The binder covers a surface made of loops on the kringle domain of plasminogen from Notamacropus eugenii, where leucine, valine and prolines lie beside polar, aromatic and basic side chains. Every structure and every effect on binding described here is computed rather than measured.

Target sequence: DCKSGNGRNYRGTLSKTKSGITCQKWSDLSPHVPNYAPSKYPDAGLEKNYCRNPDDDVKGPWCYTTNPDIRYEYCDVPEC

Starting design, an 85-residue minibinder: SMLLRLLLKKIIEALEAGDYKALGQNVKAAKKIVKTKEDAELAYDVLKEGLEEFEAEGEEDAADIASNIVEHFEEKIEEFEEAEQ

Predicted starting complex, target first:
Amino acid sequence: DCKSGNGRNYRGTLSKTKSGITCQKWSDLSPHVPNYAPSKYPDAGLEKNYCRNPDDDVKGPWCYTTNPDIRYEYCDVPEC
Amino acid sequence: SMLLRLLLKKIIEALEAGDYKALGQNVKAAKKIVKTKEDAELAYDVLKEGLEEFEAEGEEDAADIASNIVEHFEEKIEEFEEAEQ
């Protein structure tokens, strides 16, 4: 349950942001309507509400948050 | 319904403005009031037209997001059709 590099290929089960907010499911449209949805990025591992890096973000895996005031946050996925 | 049409208009306006908070609120409200196949078809038709306009204007972010909402209502239509069998 750790990442290599920026976590582009991270497929672990961490589902909370670094501030402790529970991640929104990638398949949900609420509270945030996603850019990155499983139907459009089937190979990005956008399962359940797991932290992922579908956009090759240099800061690492992230998720849409369940807090309607915070669209997304990075997850604190440890380095392998 | 008149409420559904208002919410759909607000969804399009939020997409045009890049107002993701308003977008999330109006999509949530629209999903709650779509009760029939006809409701889902209306949502699909209005949002599909908006999507096509965003695509024609080169509004890639708005189009990408709109397509996810369109897909949701397309799936709802299919669910309602299956329930009618």

At the outset, helices 2 and 4 of the binder face these loops. Binder residues L23, V27, I65 and I69 gather around target V33, while D64, S67, N68 and E71 make polar contacts between target P34 and K40. Each variant is built from, and compared with, the best design so far, called the incumbent.

K28N+I69F+E71S ranks lower than the starting design. Beforehand, K28 on helix 2 grazes target S30, while on helix 4 I69 rests against target V33 and E71 hydrogen-bonds to target S39. The variant cannot be placed reliably on the target, so its contacts offer no explanation.

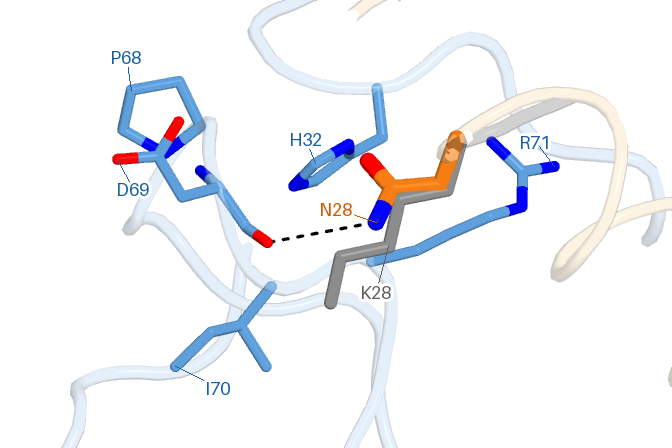
K28N near target H32, D69 and R71, with the old side chain gray, the new one orange and target residues blue. In every panel, a dashed line is a polar contact in that particular model; the text counts only contacts that most of the models share.

With K28L+I65W, computed binding goes down. The original I65 lies against target V33 and N35. Tryptophan may be too bulky there, but the new binding geometry is uncertain and K28L could also contribute.

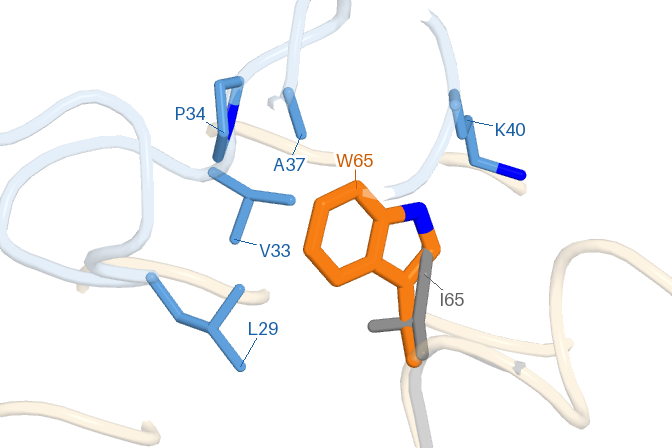
I65W beside target V33, P34 and A37, with the old binder superimposed on the new pose.

K28N+K31F+N68Y probably ranks lower. In the starting design, K31 on helix 2 only brushes target L29, and N68 hydrogen-bonds to the backbone of target P34. No dependable arrangement emerges for the variant, and the starting design remains the incumbent.

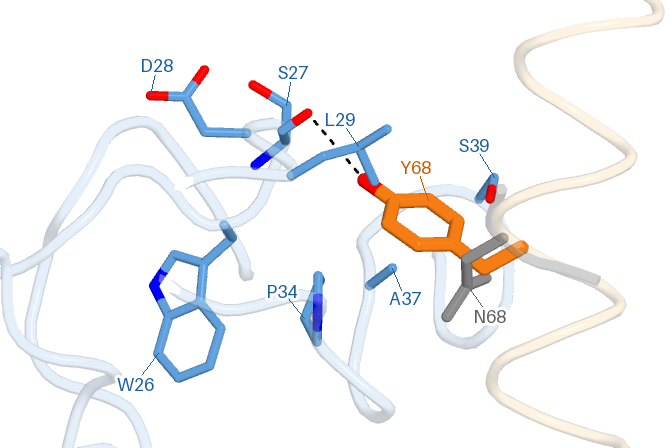
N68Y with target W26, L29, P34 and A37.

Predicted binding is greatly improved by D64Q+N68V+E71D, all on helix 4. D64 gives up its salt bridge to target K40, and the longer, neutral Q64 lies against target N35, hydrogen-bonding to its backbone and to target Y41. V68 exchanges a backbone hydrogen bond for packing against target P34, N35 and A37. D71 keeps the bond to target S39 and takes over the pairing with K40. The helix plausibly gains a closer fit without sacrificing charge complementarity, although no single substitution can be credited. This variant becomes the incumbent.

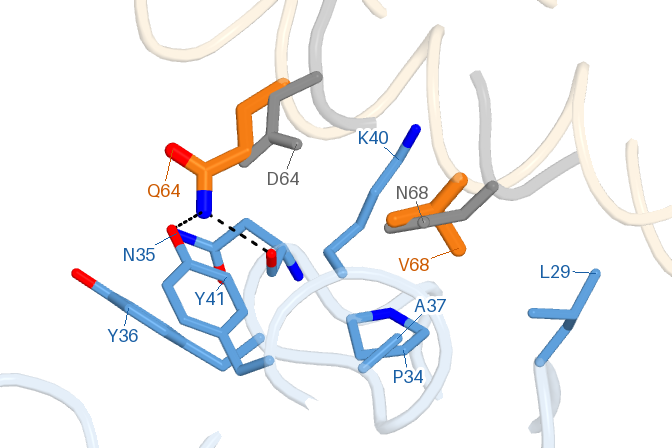
N68V and D64Q with target P34, N35, A37, K40 and Y41.

G24T+K28E+Q64E comes out far behind in the prediction. On helix 2, where G24 scarcely meets the target, T24 touches target P31 and bonds to its backbone, and E28 settles against target S30. Binder S67 gains packing against target K40, but V27 parts from target L29. E64 retains the bond to target Y41 and loses its hold on N35. Glutamate lacks the amide hydrogens that glutamine can donate, which may account for part of the decline.

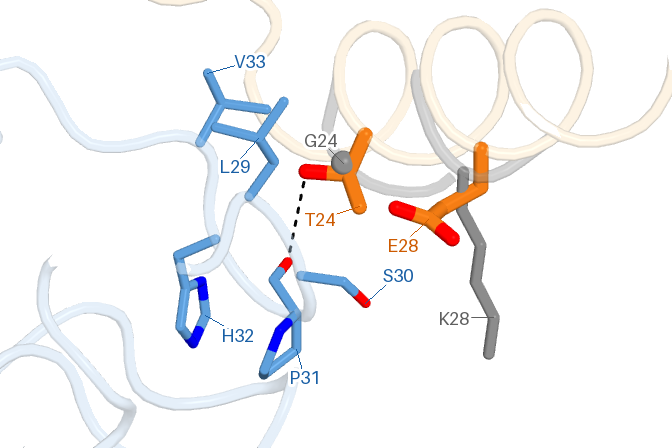
G24T and K28E along target L29 to V33.

K21R+L23N+S67W is computed to be strongly unfavorable. On helix 2, R21 fails to keep the salt bridge from K21 to target D69, and the polar N23 largely loses the contact that leucine makes with target V33. W67 leans on target K40 instead of hydrogen-bonding to it, and binder D71 loses its salt bridge to that lysine. Poorer nonpolar packing and lost charge pairs are both plausible causes.

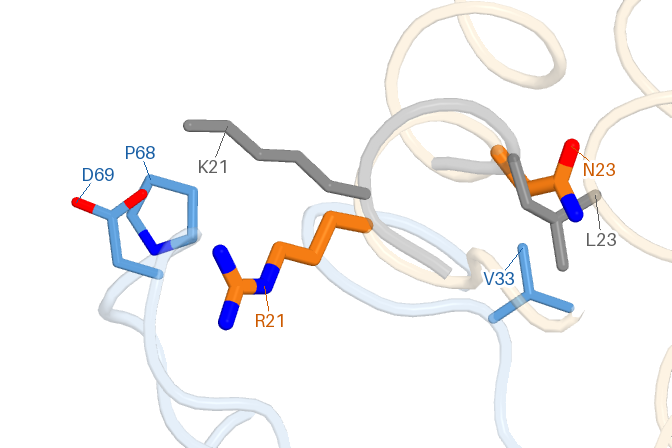
K21R and L23N with target V33, P68 and D69.

Computed binding goes down sharply with V68Y+I69F. The incumbent's V68 and I69 fit against the target stretch from V33 to A37, whereas the variant has no trustworthy bound position. Aromatic rings may need more room than this face of the helix allows.

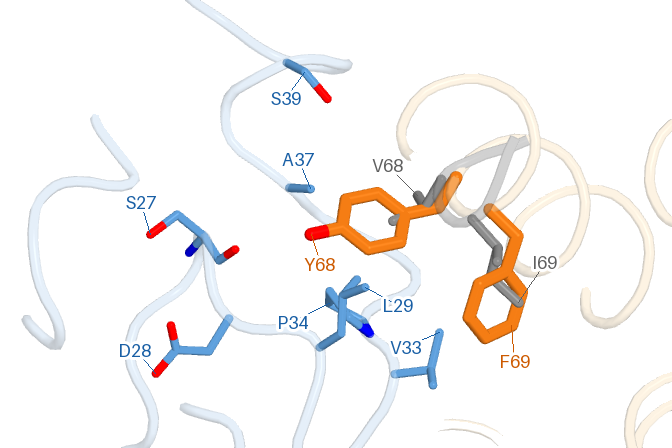
V68Y and I69F with target L29, V33, P34 and A37.

K21N+L23M+S67N ranks far lower. M23 still meets target V33 and N67 still bonds to target K40, but the neutral N21 cannot form the salt bridge to target D69. Elsewhere, binder V27 and V68 lose their packing against target L29 and A37 respectively, and D71 loses its bond to target S39. The cost may therefore be spread across the interface.

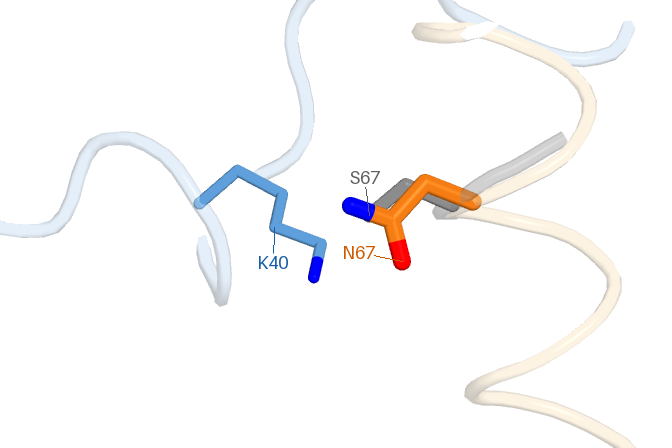
S67N beside target K40.

G24N+D61E comes out far ahead in the prediction. In place of glycine's marginal contact, N24 hydrogen-bonds to the backbone of target P31 and V33 and lies against H32. An amide suits an exposed loop backbone because it can both donate and accept hydrogen bonds. Position 61 on helix 4 goes from no lasting contact to grazing target N35, so N24 is the likelier contributor, though it is not tested alone. Binder Q64 adds a bond to the side chain of target N35, while K21 loses its salt bridge. Both substitutions are carried forward.

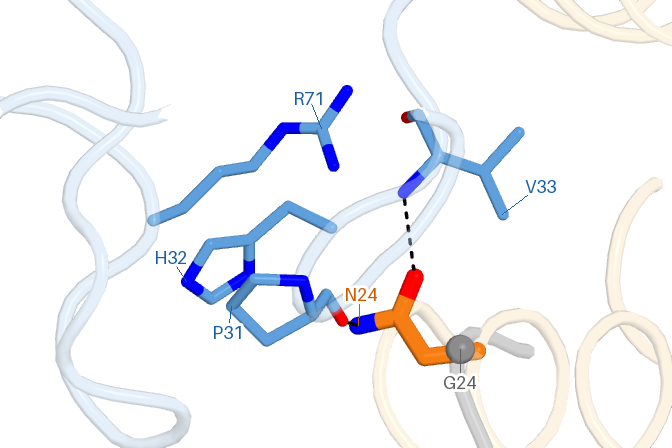
G24N with target P31, H32, V33 and R71.

D45N+S67G+E75Q ranks slightly higher and becomes the incumbent. Binder positions 45, on helix 3, and 75, on helix 4, have no persistent target contact before or after. G67 gives up the hydrogen bond and packing that serine makes with target K40. The contacts do not explain this small gain, but they suggest that the serine is dispensable here.

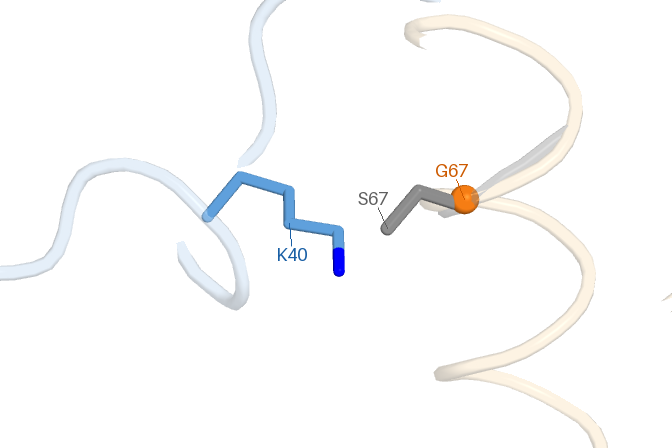
S67G next to target K40.

Predicted binding is reduced by N24S+V34I. S24 keeps the bond to the backbone of target P31 but loses the contacts with H32 and V33, perhaps because serine is too short to span the loop. Binder position 34, in a loop, has no steady contact in either form. Binder K21 regains its salt bridge, while V27 and K31 both withdraw from target L29.

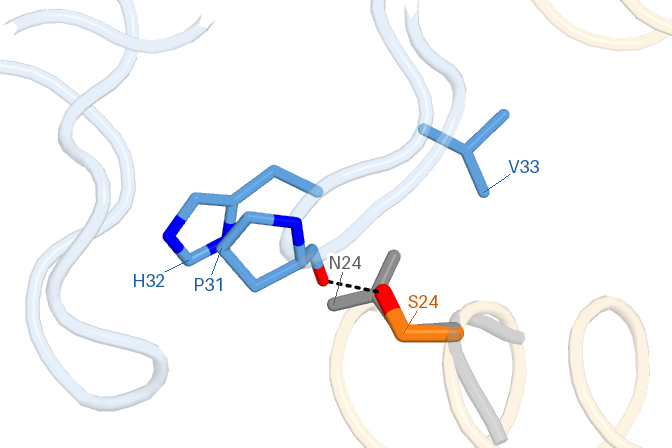
N24S facing target P31, H32 and V33.

For Y20V+V68W, computed binding goes down steeply. In the incumbent, Y20 on helix 2 lies against target R71, and V68 against target P34, N35 and A37. The variant's placement is unreliable. Crowding at binder position 68 would agree with the earlier tyrosine variants, but removal of the Y20 ring may matter too.

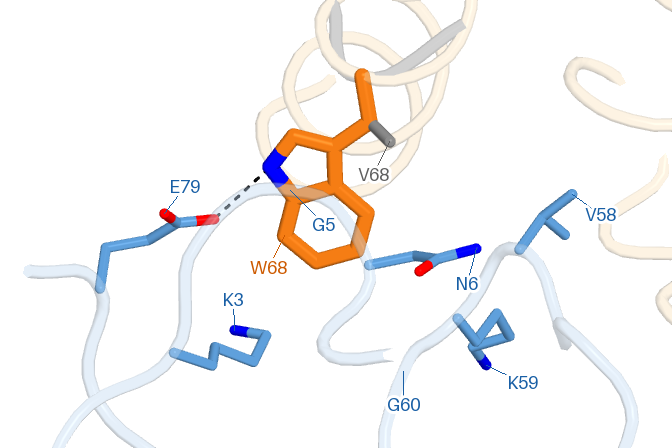
V68W with target K3, N6, V58 and K59, the old binder overlaid on the new pose.

Y20Q+Q64S is computed to be unfavorable. Q20 trades packing against target R71 for a bond to the backbone of target V33. The short S64 loses the glutamine's bonds to target N35 and Y41, and binder I65 and V68 also lose contact with N35. This suggests that Q64 helps seat the neighboring part of helix 4.

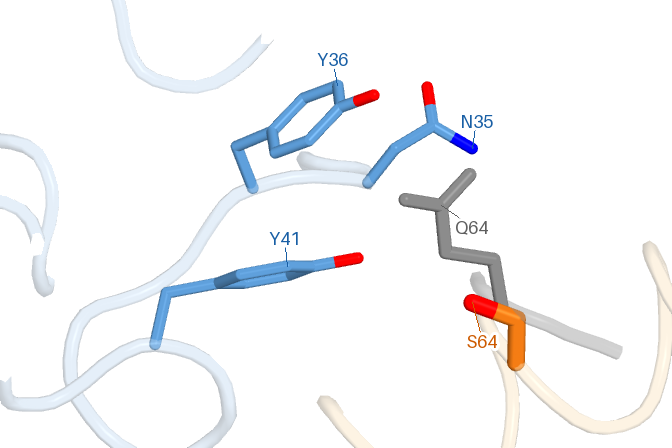
Q64S with target N35, Y36 and Y41.

N24M+D71N ranks far lower than the incumbent. Methionine cannot reproduce the hydrogen bonds from N24 to the target backbone, and asparagine lacks the charge that pairs D71 with target K40. Either loss could matter, but the modelled complex is too uncertain to tell.

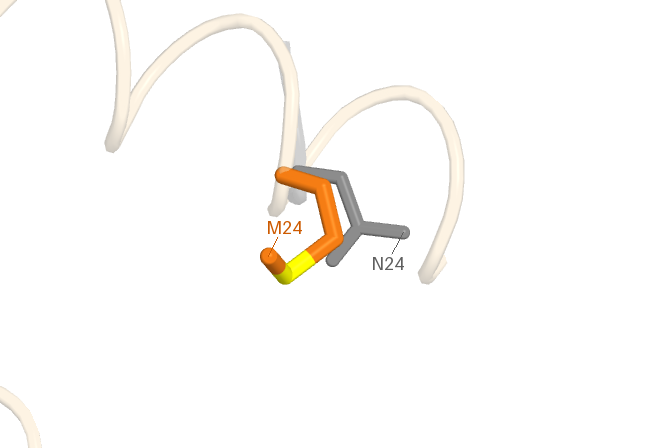
N24M with the old binder superimposed on the new pose, and no target residue near enough to draw.

With N24G+Q64D, which restores the starting residues at both positions, predicted binding is greatly reduced. G24 only skims target P31 and V33, and D64 only skims target N35, K40 and Y41, so the amides' hydrogen bonds are gone. Binder D71 also loses its bond to target S39. The returning K21 salt bridge evidently does not compensate.

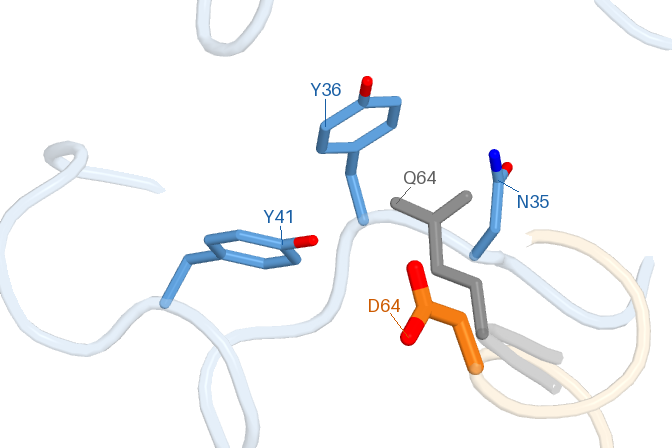
Q64D with target N35, Y36 and Y41.

The best design overall carries G24N+D45N+D61E+D64Q+S67G+N68V+E71D+E75Q. It ranks far higher than the starting design, and its interface is predicted with confidence.

Final sequence: SMLLRLLLKKIIEALEAGDYKALNQNVKAAKKIVKTKEDAELAYNVLKEGLEEFEAEGEEEAAQIAGVIVDHFEQKIEEFEEAEQ

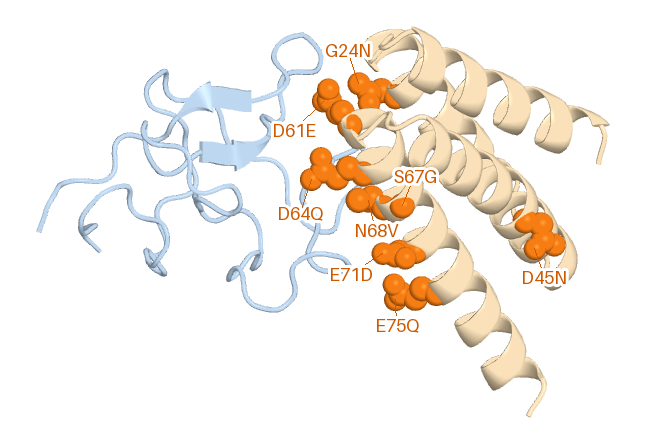
The whole final complex, with the target pale blue, the binder pale orange and side chains that differ from the start as orange spheres.

Against this target, the predictions favor a compact nonpolar center flanked by amides that reach the loop backbone. Aliphatic side chains at binder positions 23, 27, 65 and 69 surround target V33, and a small valine at 68 fits against target P34, N35 and A37. On one side, asparagine at 24 bonds to the backbone of target P31 and V33; on the other, glutamine at 64 engages target N35 and Y41. Aspartate at 71 meets target S39 and K40. At the rim, binder Y20 covers target R71, and binder V27, K31 and H72 cover target L29. The K21 salt bridge and the S67 hydrogen bond appear optional.

The predictions disfavor variants that put aromatic bulk at binder positions 65, 68 or 69, make position 23 polar, remove the charge at 71, or replace N24 or Q64. Because these substitutions always come in combination, the recurring patterns at positions 24, 64 and 68 are the best supported.